Sequence edits in a minibinder designed against ribosomal protein uL24

The target was large ribosomal subunit protein uL24 from Actinomycetota.

Target sequence: MPKTKIRRGDEVIVIAGKDKGAKGRVLEVLPRQNKVIVEAVNRVTRHEKLRMSRRGGQEGGIQHKEAAIDLSNVSLIDPDDKKRVRVGFRTNEDGTKSRVTKRSGSDL

Starting binder sequence: PSEEERKLREKLFEIFKKAIKKYGGREPSEEDMEEFEYIVETLEEANISGKTMEELEEIIDGHVEHYIEDLANQ

Backbone model:
């Protein structure tokens, strides 16, 4: 699995592209595509054809979805003070890596 | 590092320097070099080779703008 600084649940600000200035929580990271999905960012309206499923439910219609944006277009922020956070990694004795802030060295 | 990586890094640094001057009104300091390295790492994780120079410039500009704004609010 590719290692990324941004993970699901992080709060980020968009620093480039059409959604610049938006803030939100990361819903999903798509590391092989180098993309991220951020709550309430890059929402698109989709018109899906209505259909009946085999289980009798109705599917489709108008949907609002967050479309993926490039990972480099976002910067991690501290959810408490909303200040920019730079992320590094510390290798633990067992070989696993912990995310840390580069400013203070605190775990994330 | 390959010659291609060094050339690209030089171009990214020129973009970074321009952005620091644009948003901060100054040349980069040693402390700003930590930010430059972090931006490069971020781009490398996001498939830097798959981006145009125009895309790279926009991304660096945005990171620097936010960085300078954050410094001013400390």
């Amino acid at each position: 699995m590719p290692k990324t600084k941004i993970r699901r649940g992080d709060e980020v600000i968009v620093i480039a592209g059409k959604d610049k200035g938006a803030k939100g929580r990361v819903l999903e990271v798509l590391p092989r595509q180098n993309k991220v999905i951020v709550e309430a960012v890059n929402r698109v309206t989709r018109h899906e054809k209505l259909r009946m499923s085999r289980r009798g439910g109705q599917e489709g219609g108008i949907q609002h979805k967050e479309a993926a944006i490039d990972l480099s277009n976002v910067s991690l922020i501290d959810p408490d003070d909303k200040k920019r956070v730079r992320v590094g990694f510390r290798t633990n004795e067992d070989g696993t890596k912990s995310r840390v802030t580069k400013r203070s060295g605190s775990d994330l | 590092p390959s010659e291609e990586e060094r050339k690209l890094r030089e171009k990214l640094f020129e973009i970074f320097k321009k952005a620091i001057k644009k948003y901060g009104g100054r040349e980069p300091s040693e402390e700003d070099m930590e930010e430059f390295e972090y931006i490069v790492e971020t781009l490398e994780e996001a498939n830097i080779s798959g981006k145009t120079m125009e895309e790279l410039e926009e991304i660096i500009d945005g990171h620097v703008e936010h960085y300078i704004e954050d410094l001013a609010n400390q």

All structures and effects on binding described here were computed predictions, and none was measured.

The first variant, Y38->A, removed an aromatic ring from helix 2 of the binder. Y38 had rested against target K5, R86, V87 and K102 and hydrogen-bonded to the V87 backbone. Predicted binding was greatly reduced, and the binder could not be placed reliably. Alanine presumably could replace neither the broad packing nor the hydrogen bond.

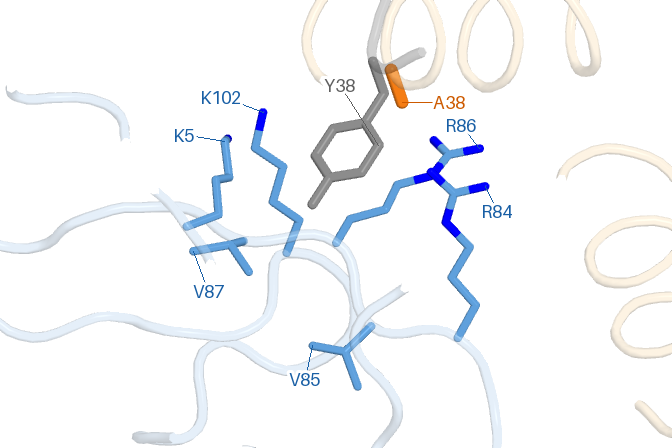
Y38->A, with the old side chain in gray, the new one in orange, and target K5, R86, V87 and K102 among the residues in blue. Dashes in these pictures mark polar contacts in a single prediction; only those that persist from model to model count as bonds in the text.

In helix 3, H63->D replaced a histidine that lay against target I15 and hydrogen-bonded to the backbone of target S72. The calculation strongly disfavored it. No dependable bound arrangement emerged, perhaps because a short, charged side chain suited the nonpolar I15 poorly.

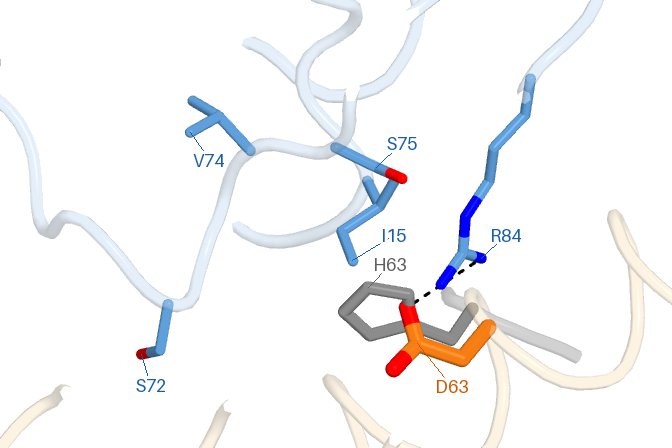
H63->D beside target I15, S72 and S75.

E41->R reversed the charge of a helix 2 residue that formed salt bridges with target K5 and K102. The modelled interface deteriorated severely, leaving the binder's position uncertain. Repulsion between arginine and the lysines was a likely cause.

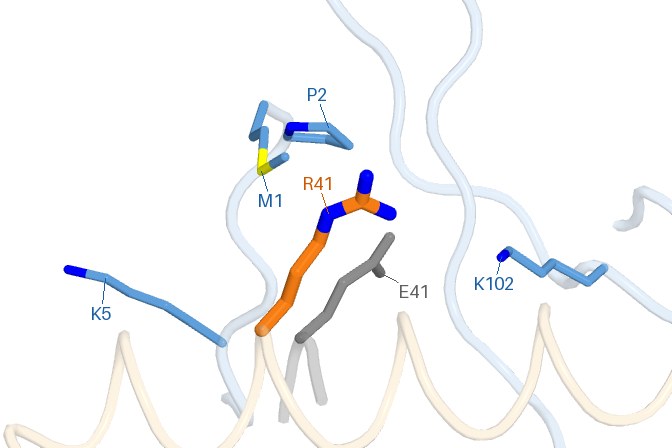
E41->R with target K5 and K102.

The loop edit K51->L replaced the salt-bridge partner of target D70. This variant was far inferior by the score and gave no trustworthy complex. Leucine probably left the target carboxylate without a polar partner.

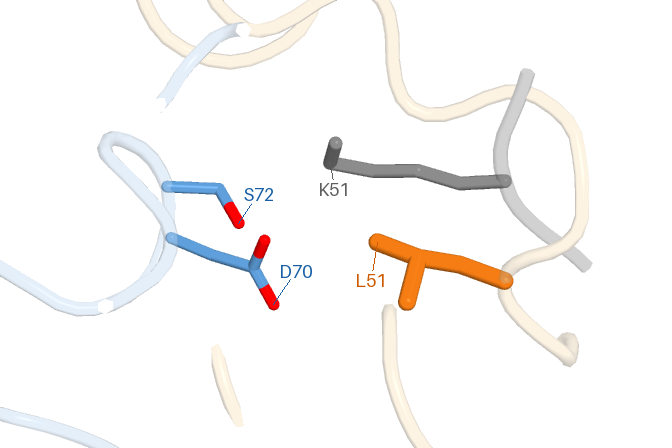
K51->L near target D70 and S72.

E35->Q substituted an amide for a helix 2 carboxylate that paired with target R84 and R86. Predicted binding was sharply reduced, and the starting sequence remained the working design. The new contacts could not be assigned with confidence, but the similar size of the two side chains pointed to lost charge as the reason.

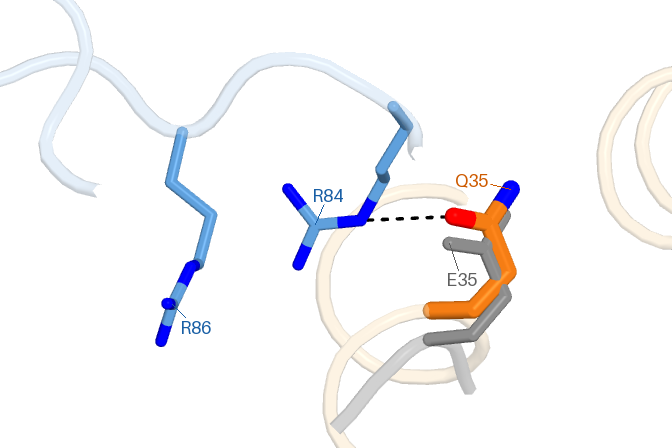
E35->Q with target R84 and R86.

H66->F changed a helix 3 ring that touched target I13, I15 and R84. The modelled interface improved, and this variant became the working design. Phenylalanine kept those contacts and also reached target S75 and I77, although binder E41 lost its salt bridge to target K102. A nonpolar ring apparently matched this isoleucine-rich patch better than histidine did.

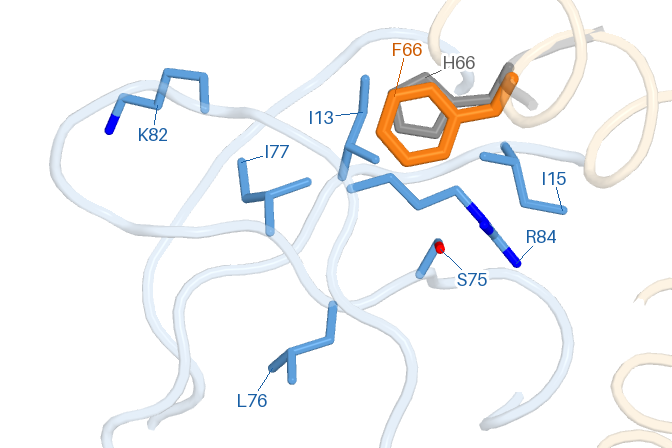
H66->F among target I13, I15, S75, I77 and R84.

With F66 in place, E45->A truncated a helix 2 glutamate that formed a salt bridge with target K5. The edit was disfavored by the calculation. Alanine only grazed target K3 and N34, and binder Y38 lost its hydrogen bond to target V87. The charge pair may have helped to hold the helix in position.

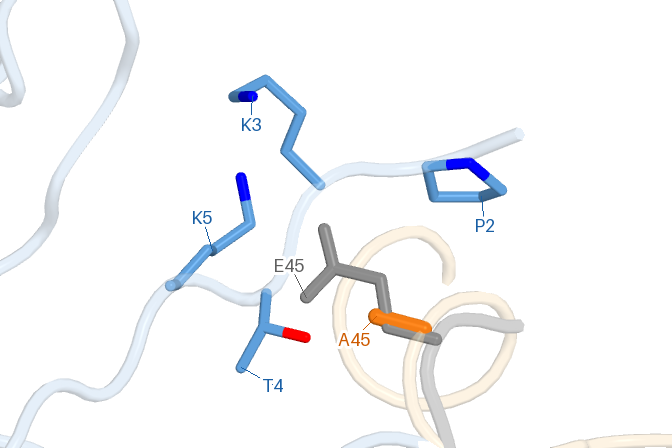
E45->A alongside target P2, K3, T4 and K5.

F66->W enlarged the ring that sat against target I13, I15, S75, I77 and R84. Predicted binding was greatly reduced. Tryptophan retained all of these contacts except S75, a small difference that did not explain so large an effect. Its bulk may have fitted the patch poorly.

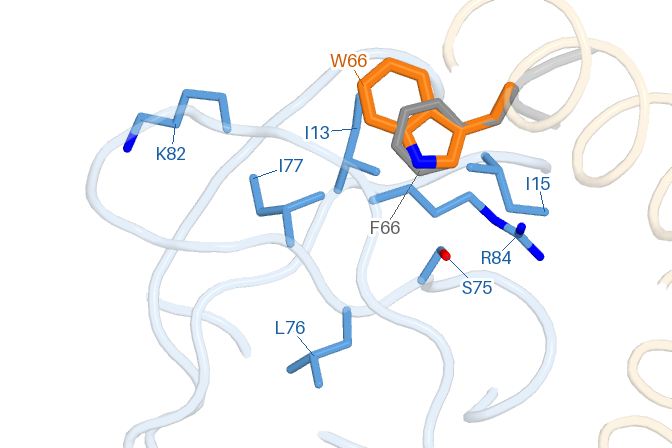
F66->W among target I13, I15, S75, I77 and R84.

K51->Y put tyrosine in place of the loop lysine paired with target D70. The result was inferior by the score. Tyrosine hydrogen-bonded to target N34, D70 and S72, and polar contacts appeared elsewhere, but binder T42, A46 and I59 all lost their packing against S72. The gains evidently did not make up for that packing and the missing salt bridge.

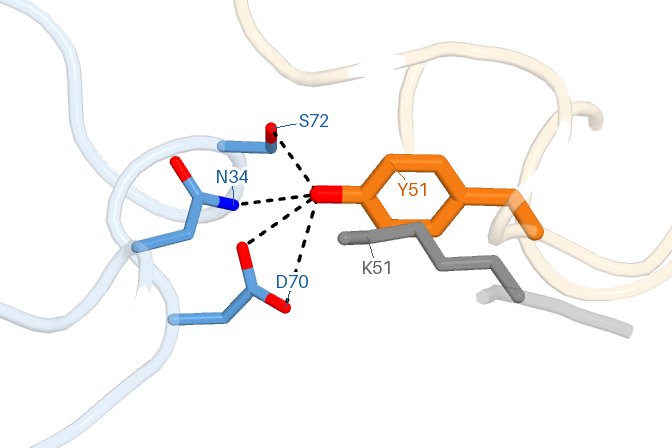
K51->Y with target N34, D70 and S72.

E35->L exchanged the glutamate bridging target R84 and R86 for a hydrophobic residue. The modelled interface deteriorated. Leucine made only marginal contact with R84, while binder Y38 lost its packing against target R86 and its hydrogen bond to target V87. As with glutamine, the missing negative charge seemed responsible.

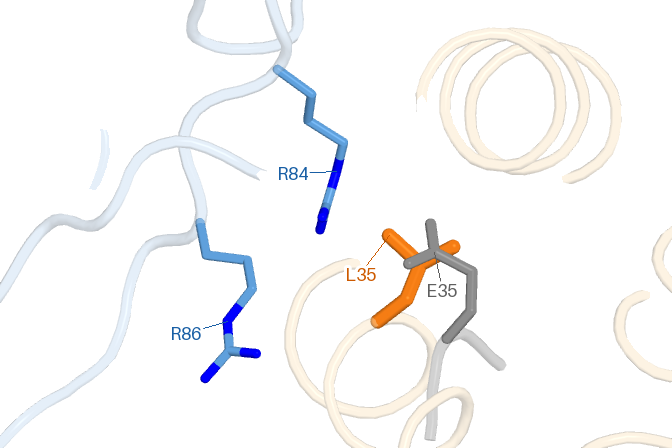
E35->L beside target R84 and R86.

In helix 2, T42->I replaced a threonine that rested on target S72. Predicted binding was improved, and the edit joined F66 in the working design. Isoleucine touched target K5 as well as S72, probably by extending a nonpolar surface toward the lysine's aliphatic stem. The gain came despite the loss of a salt bridge from binder E34 to target R86 and a hydrogen bond from binder D70 to the target R84 backbone.

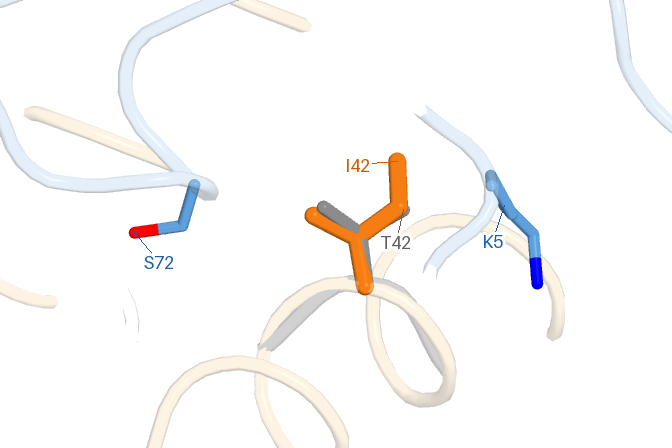
T42->I with target K5 and S72.

A46->G removed a helix 2 methyl group that contacted target L71 and S72. Predicted binding was essentially unchanged, and alanine was retained. The binder backbone now hydrogen-bonded to target N34 through positions 45 and 46, and to target D70 through N47, which may have offset the lost packing.

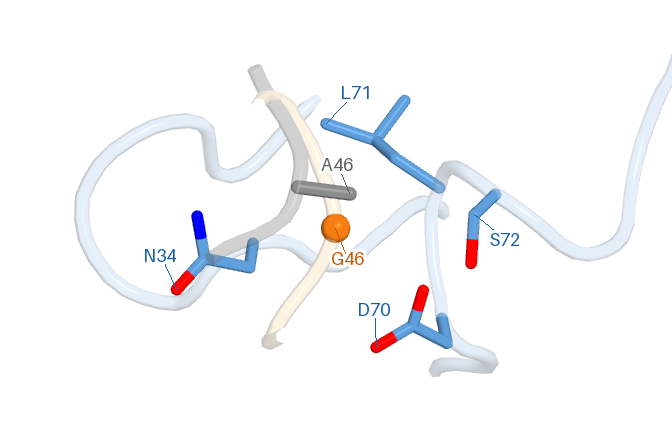
A46->G near target N34, D70, L71 and S72.

F66->Y added a hydroxyl to the ring lying on target I13, I15, S75, I77 and R84. The calculation disfavored this variant. Tyrosine preserved the packing and added a hydrogen bond to the backbone of target K82, so the contacts alone did not account for the result. One possibility was the cost of partly burying a polar group.

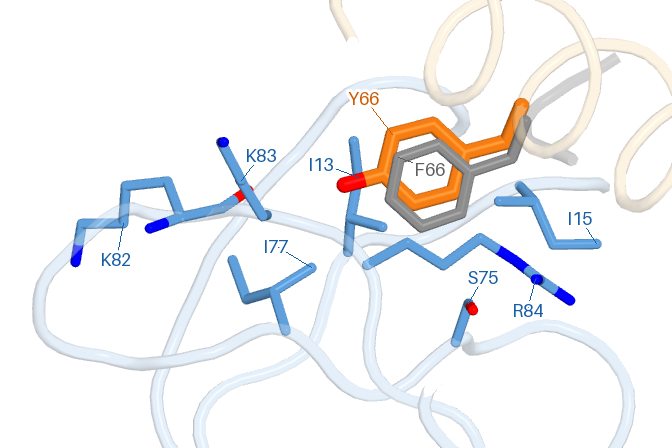
F66->Y among target I13, I15, I77, K82 and R84.

E58->D shortened a helix 3 residue that touched target A16 and hydrogen-bonded to the backbone of target G17. The variant was about equal by the score and was not carried forward. Aspartate kept the hydrogen bond without the A16 contact, suggesting that the latter contributed little.

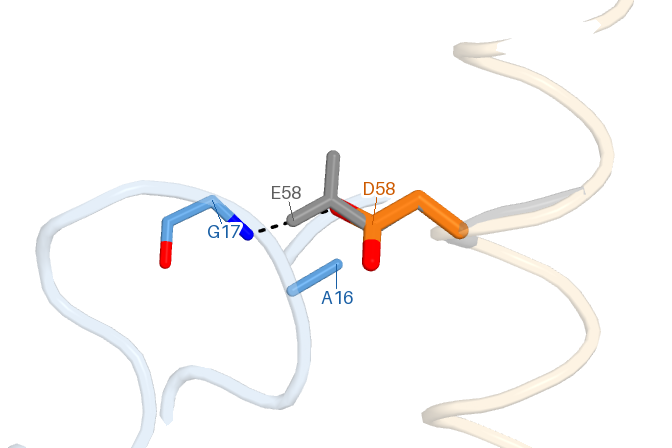
E58->D with target A16 and G17.

At the binder's C terminus, Q74->F replaced a glutamine that only brushed target R103. Predicted binding was reduced. Phenylalanine found no consistent partner on the target, and the contacts offered no clear explanation, though an exposed hydrophobic ring may have been a liability.

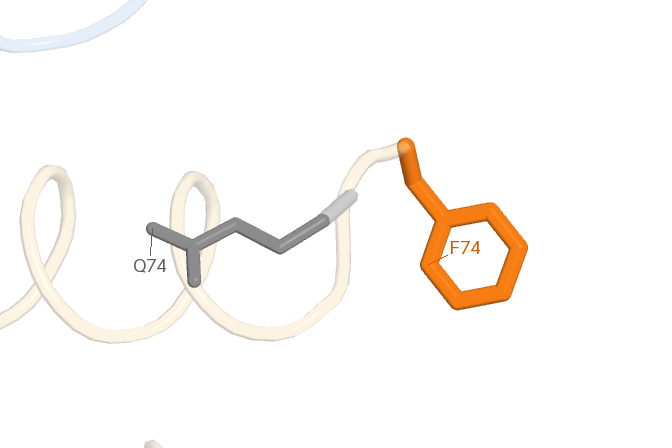
Q74->F, with the old binder laid onto the new pose and no target residue near enough to be drawn.

E35->D shortened the acidic side chain paired with target R84 and R86. The calculation showed no real preference, and glutamate was kept. Aspartate maintained both salt bridges, and binder E41 regained its pairing with target K102. Together with the glutamine and leucine variants, this suggested that charge mattered more than length at position 35.

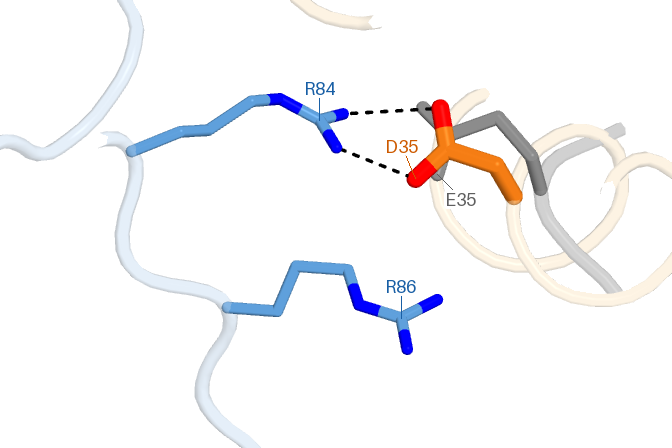
E35->D beside target R84 and R86.

The best design overall carried H66->F and T42->I. It was far superior to the starting binder by the score, and its interface was predicted with confidence.

Final binder sequence: PSEEERKLREKLFEIFKKAIKKYGGREPSEEDMEEFEYIVEILEEANISGKTMEELEEIIDGHVEFYIEDLANQ

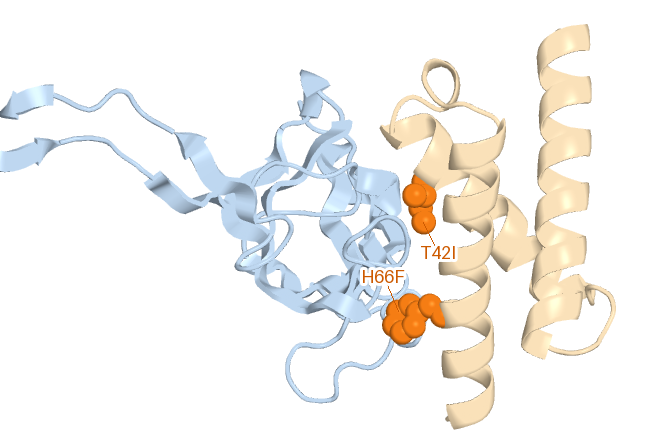
The final complex, with the target in pale blue, the binder in pale orange, and the side chains from T42->I and H66->F as orange spheres.

Overall, the predictions favored a binder that met the target's basic residues with acids and its nonpolar surfaces with well-sized hydrophobic groups. On helix 2, this meant glutamate or aspartate at position 35 for target R84 and R86, glutamates at 41 and 45 for target K5, tyrosine at 38 for packing and a backbone hydrogen bond, and isoleucine at 42 against target K5 and S72. The binder's following loop did best with lysine at 51, opposite target D70. On helix 3, the calculation preferred histidine at 63 and phenylalanine at 66, the latter over target I13, I15 and I77. Binder positions 46 and 58 tolerated the smaller residues tried. The predictions argued against removing or reversing the paired charges, truncating Y38, placing aspartate at 63, using a larger or more polar ring at 66, or ending the chain with an unpartnered phenylalanine.